# Nanobody substitutions against a CheY-like receiver domain

The target was the CheY chemotaxis protein, or a CheY-like receiver domain, from Paracoccaceae.

Target sequence: MSTLNLAGRRIFVVEDEALLAWDICAQIEACGGVVIGPAMSLAAAHDALQENSDLDGSVLDIRLGKEMAYPLIEPLEHAGVPVVFASSESREGIPSRYAHIPLFRKPIDFRQVAKQLFTGR

Starting nanobody, numbered sequentially along the chain: QVKLQQSGGGLVQPGGSLRLSCAASESVVSSAFLGWYRQAPGNQRELVATIFPDGSTKYADSVKGRFTISRDNAKNTVYLQMNNLEPGDTAVYYCNLFLLGSDDFFRSYWGQGTQVTVSS

The predicted pose of the binder on its target:
Amino acid sequence: MSTLNLAGRRIFVVEDEALLAWDICAQIEACGGVVIGPAMSLAAAHDALQENSDLDGSVLDIRLGKEMAYPLIEPLEHAGVPVVFASSESREGIPSRYAHIPLFRKPIDFRQVAKQLFTGR
Amino acid sequence: QVKLQQSGGGLVQPGGSLRLSCAASESVVSSAFLGWYRQAPGNQRELVATIFPDGSTKYADSVKGRFTISRDNAKNTVYLQMNNLEPGDTAVYYCNLFLLGSDDFFRSYWGQGTQVTVSS
């Protein structure tokens, strides 16, 4: 597999499970990326968005405990930040207004995610 | 703010051994994900070894059987014992600590790096 180089790209991560958060961070950092987060909750994710500019991509867990990550989508898209979903579940139940957002099943292989986030780069 | 201080690198002959140490400024080693990474010139940083909060370990295939990660919770220190060193192990080695903060952010902390050089 060819070597992925993120070249310092800033990847926003929202994930509430520690092992998965650790794993995606390790993958991103191994490829030369910078992780913003991981934020464990919707509230922490909103704080991160207010405090950080120049995000290059984002990986959102759909379910954050009892909350859903959907409120993060409009601010991210308004800022021109590519978004992908990470989920242990199927696409069933995702509102049709988010059908354009790619879905990756956990556990994530970030090399596959990066191709989706940075196609045409 | 957790700070990581590394020590123990150096120059060694092929087949030799080194022990790397990484001391944390706070009592967090028993609850964190702990790792050792390495980066050779011109290469991306790679994960070498991990010890998880439950004490289990995982190693890169290239170092299995030769390297051992361990921790001493009383000393707040993580170690990497490197045996049967090869020229391909030449790199700067970084320790890493990954922890959930009280503000619902996971954070990664890095040591300053320690050069390991294996020369024939």

All structures and binding outcomes here were predicted by computation, and none was measured.

## Trial 1: phenylalanine 105 to tyrosine and phenylalanine 106 to isoleucine

This pair of CDR3 substitutions ranked far lower than the starting design, which remained the reference, meaning the best design so far. Phe105 had rested against the target's Gly37, Ala39, Ala44 and Ala48. Phe106 had touched the target's Ala18, Ala21, Pro38 and Met40, with a backbone hydrogen bond to Pro38. The variant could not be placed reliably on the target. An added hydroxyl or a lost ring might each disturb such a nonpolar surface, but this trial could not separate them.

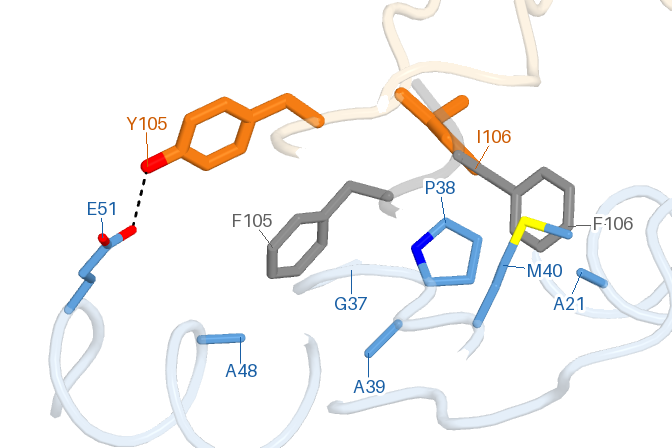
Phenylalanine 105 to tyrosine and phenylalanine 106 to isoleucine near the target's Ala21, Gly37 to Met40 and Ala48, with old side chains gray, new ones orange and target residues blue. Throughout, dashed lines are the polar contacts of just the one model drawn; the description keeps to bonds found in a majority of the models.

## Trial 2: phenylalanine 105 to isoleucine

The variant ranked higher and became the reference. Ile105 kept the ring's contacts with the target's Gly37, Ala39 and Ala44, but no longer reached Ala48. Glycine and alanine offer a shallow, nonpolar surface, which a compact branched side chain may fit more comfortably than a ring.

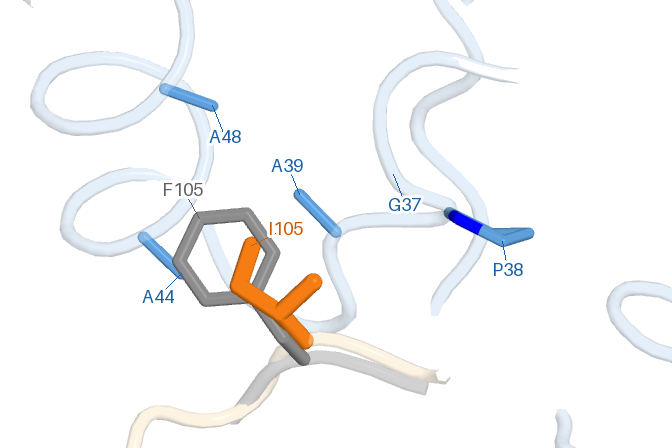
Phenylalanine 105 to isoleucine beside the target's Gly37, Ala39, Ala44 and Ala48.

## Trial 3: phenylalanine 98 to tyrosine

Tyrosine at this CDR3 position ranked lower than the reference. Phe98 had lain against the target's Ala21, Trp22, Cys25 and Pro38. Tyr98 kept Trp22 and Cys25 and formed a hydrogen bond to the target's Glu29, but left Ala21 and Pro38. Meanwhile, the binder's Phe106 gained contact with the target's Trp22 and Cys25. The new hydrogen bond apparently did not repay the rearrangement of the nonpolar contacts.

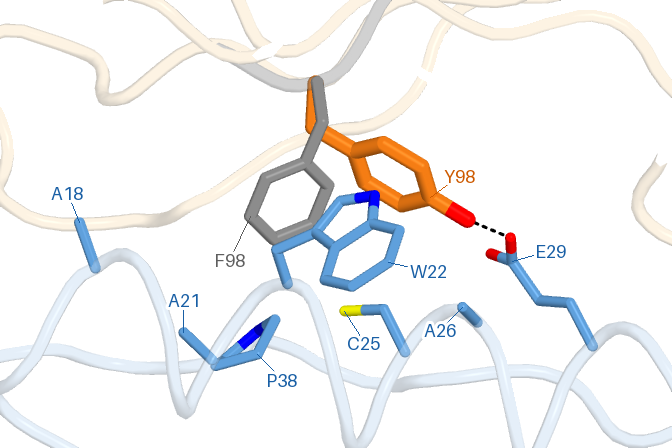
Phenylalanine 98 to tyrosine among the target's Ala21, Trp22, Cys25, Glu29 and Pro38.

## Trial 4: phenylalanine 33 to leucine and aspartate 104 to isoleucine

Together these substitutions ranked far lower. In the reference, Phe33 of CDR1 covered the target's Ala18, Leu19 and Trp22. Asp104 of CDR3 made a backbone hydrogen bond with the target's Met40 and another hydrogen bond to Ser41. The prediction gave no dependable arrangement for the variant. Leucine lacks a flat aromatic face and isoleucine has no polar side-chain group, so either could have contributed.

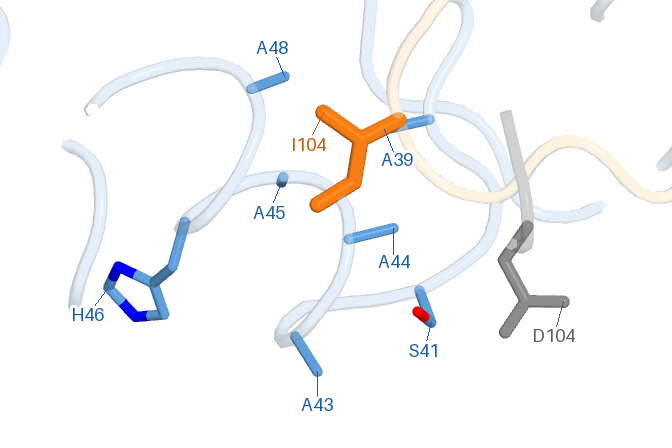
Aspartate 104 to isoleucine near the target's Ala39, Ser41 and Ala44, with the variant overlaid on the reference pose.

## Trial 5: serine 108 to glycine

Glycine here in CDR3 ranked far below the reference. Ser108 had formed a hydrogen bond to the target's Glu29, whereas Gly108 made no lasting contact. The binder's Phe98 also lost the target's Ala21 and Pro38, and its Phe106 traded the target's Ala18 for Trp22. Removing the hydroxyl and making the backbone more flexible may have unsettled the whole loop.

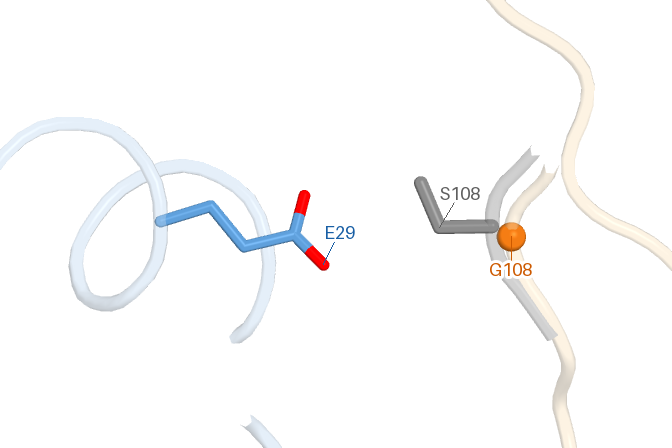
Serine 108 to glycine next to the target's Glu29.

## Trial 6: phenylalanine 33 to tryptophan and aspartate 104 to tyrosine

The design with both larger side chains ranked far lower. It adopted a different pose, in which Trp33 touched the target's Trp22 and Met40, having left Ala18 and Leu19. Tyr104 gave up the bonds to the target's Met40 and Ser41, bonded through its backbone to Gly37, and lay against Asp47, Ala48 and Glu51. The added bulk may not have fitted the original arrangement, though neither substitution could be singled out.

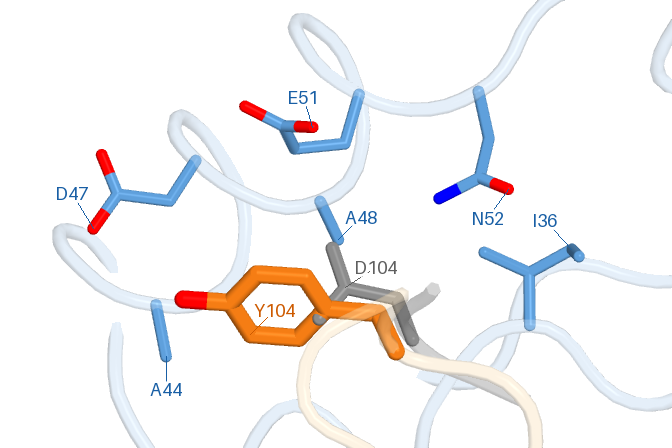
Aspartate 104 to tyrosine near the target's Asp47, Ala48 and Glu51, with the reference binder overlaid on the variant's pose.

## Trial 7: phenylalanine 33 to lysine and aspartate 104 to methionine

This combination ranked far lower, and its position on the target was uncertain. Lysine introduced a charge where the ring had met the target's nonpolar Ala18, Leu19 and Trp22. Methionine removed the carboxylate beside the target's Ser41. Both were plausible costs, but there were no trustworthy new contacts by which to weigh them.

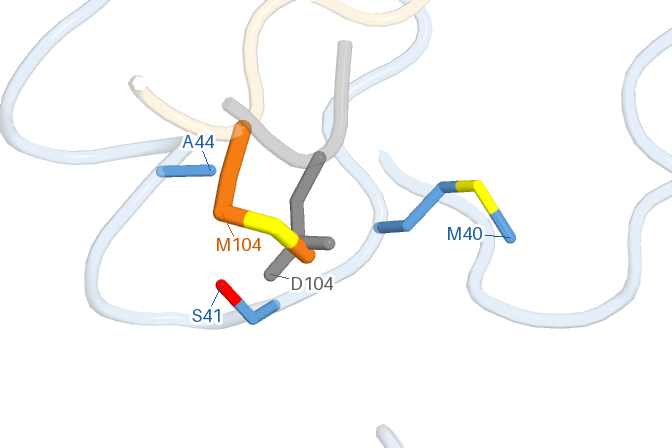
Aspartate 104 to methionine beside the target's Met40, Ser41 and Ala44.

## Trial 8: phenylalanine 98 to valine

With valine at position 98, the design ranked far lower. No reliable complex emerged. Valine is hydrophobic but short, and it probably could not span the gap between the target's Pro38 and the helix bearing Ala21, Trp22 and Cys25, as the ring had done.

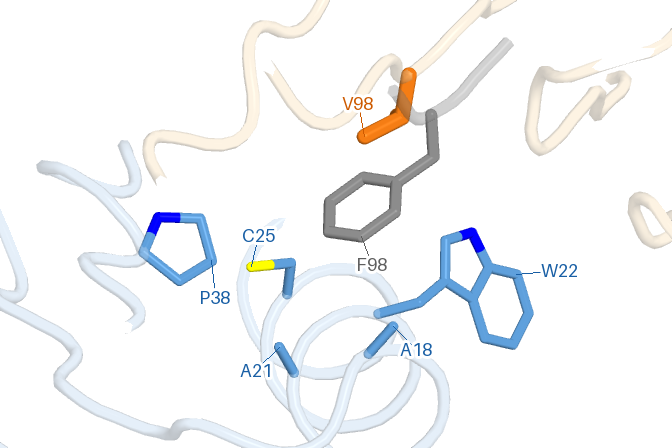
Phenylalanine 98 to valine among the target's Ala21, Trp22, Cys25 and Pro38.

## Trial 9: phenylalanine 106 to isoleucine

Made alone on the reference, this substitution ranked far lower. As in trial 1, the binder could not be placed with any certainty, so losing this ring was damaging even without Tyr105. Phe106 had linked the target's helical Ala18 and Ala21 to its loop residues Pro38 and Met40. Isoleucine, which suited the neighboring position, probably lacked the breadth for this site.

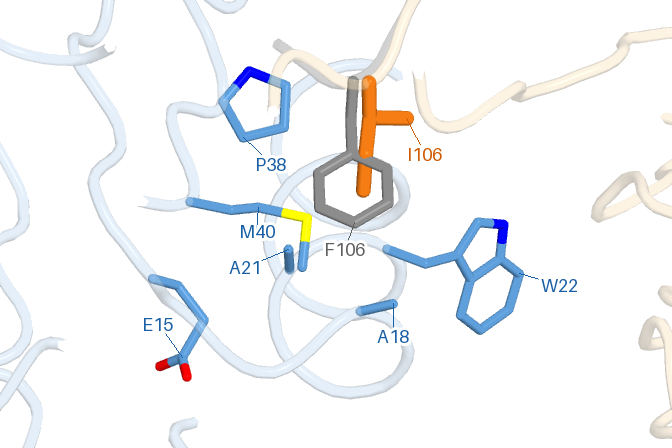
Phenylalanine 106 to isoleucine among the target's Ala18, Ala21, Pro38 and Met40.

## Trial 10: phenylalanine 33 to glycine

Removing this side chain left the design ranked far lower. The variant had no well-defined pose. Glycine offered nothing to replace the ring over the target's Ala18, Leu19 and Trp22, which suggested that covering this patch helped to anchor the modelled complex.

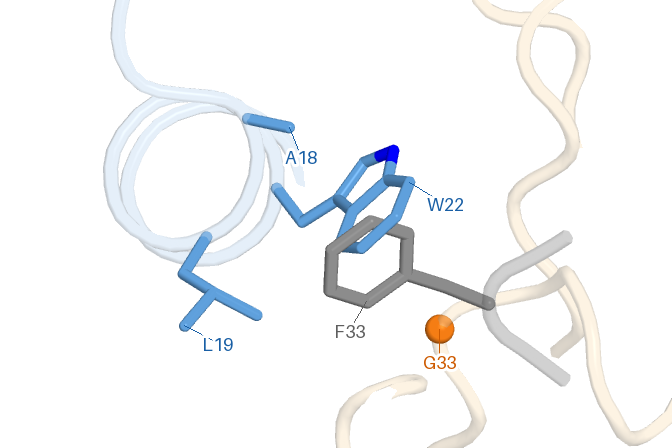
Phenylalanine 33 to glycine facing the target's Ala18, Leu19 and Trp22.

## Trial 11: serine 108 to tyrosine

The tyrosine variant ranked far lower than the reference. Tyr108 leaned against the target's Glu29 but did not reproduce serine's hydrogen bond. Tyrosine also carries a hydroxyl, though much farther from the backbone. Taken with the glycine result, this suggested that the site favored a short hydrogen-bond donor.

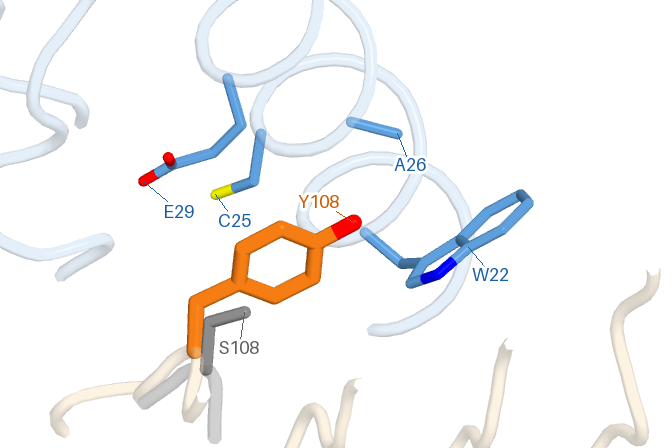
Serine 108 to tyrosine near the target's Trp22, Cys25, Ala26 and Glu29.

## Trial 12: phenylalanine 98 to threonine

Threonine ranked far below phenylalanine. Thr98 still touched the target's Trp22, but no longer Ala21, Cys25 or Pro38. Like valine, it was probably too short. Tyrosine had cost less than either, consistent with a preference for a ring here, ideally one without a polar tip.

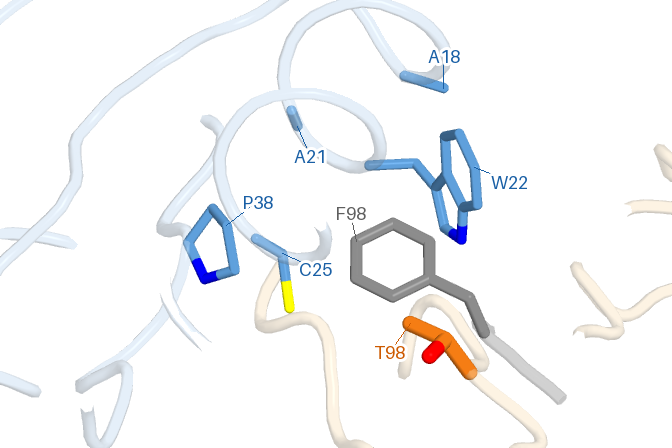
Phenylalanine 98 to threonine among the target's Ala21, Trp22, Cys25 and Pro38.

## Trial 13: threonine 50 to alanine and phenylalanine 52 to proline

These CDR2 substitutions ranked higher, and the variant became the reference, with Ile105 retained. Ala50 touched the target's Trp22, as threonine had. Phe52 had rested on the target's Leu19 and Trp22, whereas Pro52 only grazed Leu19.

Elsewhere, the binder's Asn96 in CDR3 gained a hydrogen bond to the target's Trp22, and its framework residues Tyr37 and Arg45 reached the target's Ala26 and Ala30, respectively. The binder's Gln44 lost a hydrogen bond to the backbone of the target's Leu4, and its Leu47 left the target's Trp22. Less bulk in CDR2 may have let the helix settle better against the nanobody, but the credit belonged to the pair.

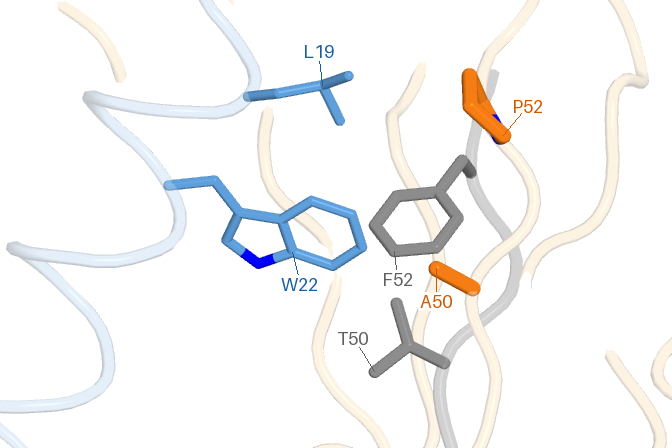
Threonine 50 to alanine and phenylalanine 52 to proline beside the target's Leu19 and Trp22.

## Trial 14: phenylalanine 33 to valine

Against the new reference, valine ranked far lower. Val33 touched the same target residues as the ring, Ala18, Leu19 and Trp22, so its own contacts did not explain the drop. Farther away, the binder's Arg45, Ile105 and Ser108 lost their respective links to the target's Ala30, Ala44 and Glu29. New contacts, including a hydrogen bond from the binder's Tyr37 to the target's Trp22, evidently did not compensate. The full ring may have helped to seat the rest of the interface.

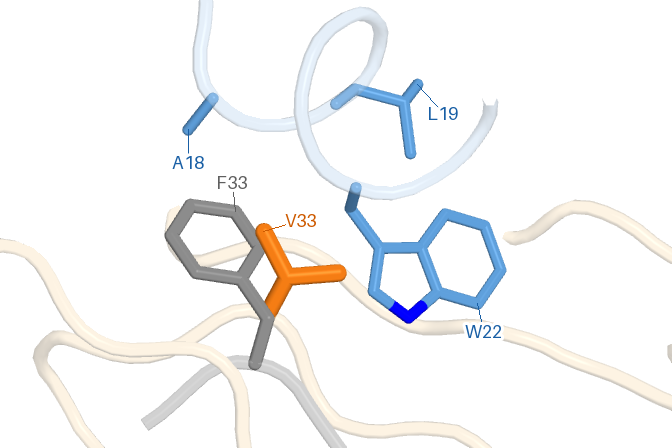
Phenylalanine 33 to valine facing the target's Ala18, Leu19 and Trp22.

## Trial 15: phenylalanine 98 to threonine and aspartate 104 to glutamine

The double variant ranked far lower. Its pose shifted, and Thr98 again kept only the target's Trp22. Gln104 left the target's Met40 and Ser41 for a backbone hydrogen bond with Gly37 and contact with Ala48. Among other rearrangements, the binder's Leu100 lost the target's Met40. Thr98 alone had been very costly in trial 12, so this result said little about glutamine.

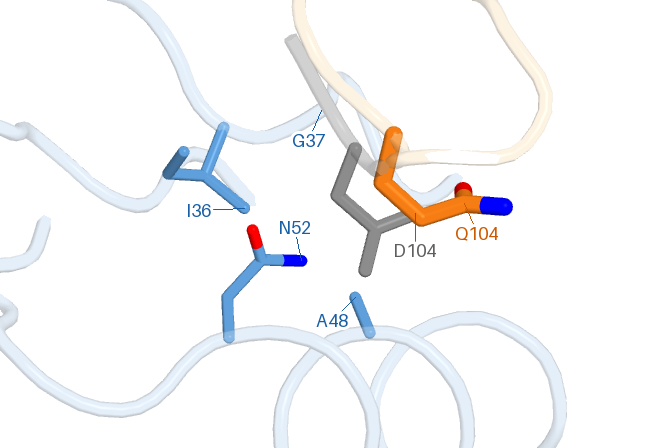
Aspartate 104 to glutamine near the target's Gly37 and Ala48, with the reference binder overlaid on the variant's pose.

## Trial 16: asparagine 96 to leucine and aspartate 104 to glutamine

This pair ranked lower, and the reference was kept. Leu96 replaced asparagine's hydrogen bond to the target's Trp22 with a nonpolar contact, while the binder's Tyr37 gained a hydrogen bond to that tryptophan. Gln104 preserved both of aspartate's bonds, to the target's Met40 and Ser41. The loss of Asn96 was therefore a plausible cause, but the longer, uncharged side chain at position 104 could not be ruled out.

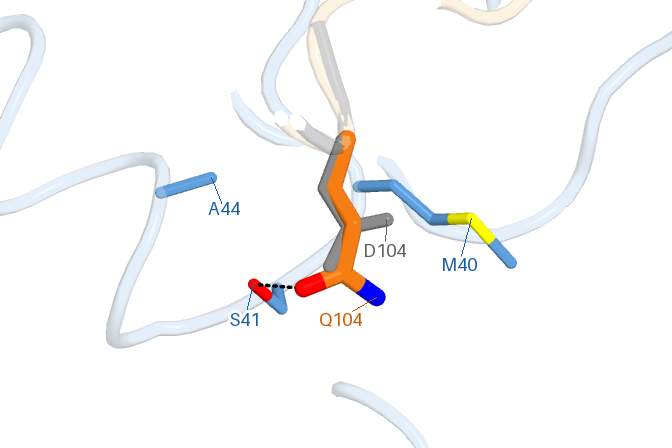
Aspartate 104 to glutamine beside the target's Met40, Ser41 and Ala44.

## The final design

The best design was that of trial 13, carrying threonine 50 to alanine, phenylalanine 52 to proline and phenylalanine 105 to isoleucine. It ranked far higher than the starting nanobody, and its interface was predicted with confidence.

Final sequence: QVKLQQSGGGLVQPGGSLRLSCAASESVVSSAFLGWYRQAPGNQRELVAAIPPDGSTKYADSVKGRFTISRDNAKNTVYLQMNNLEPGDTAVYYCNLFLLGSDDIFRSYWGQGTQVTVSS

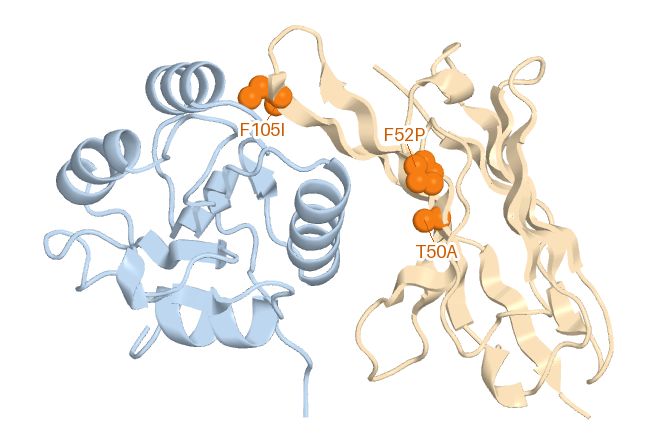
The whole final complex, with the target pale blue, the binder pale orange and the side chains that differ from the start as orange spheres.

## What the predictions favored for this target

The predictions favored phenylalanine at binder positions 33, 98 and 106. Phe33 covered the target's Ala18, Leu19 and Trp22, while Phe98 and Phe106 bridged that helix and the loop around Pro38. At binder position 105, compact isoleucine was preferred over the target's small Gly37, Ala39 and Ala44. Near the target's Leu19 and Trp22, the binder's Ala50 and Pro52 were favored as a pair.

Short polar side chains complemented this nonpolar core. The binder's Ser108 bonded to the target's Glu29, its Asn96 to Trp22, and its Asp104 to Ser41 and the Met40 backbone. The evidence was clearest for Ser108, since the other two were changed only in combinations.

The changes to avoid, by these predictions, were shrinking any of the three central rings, adding a hydroxyl to the binder's Phe98, and replacing its Ser108 with glycine or a bulky ring.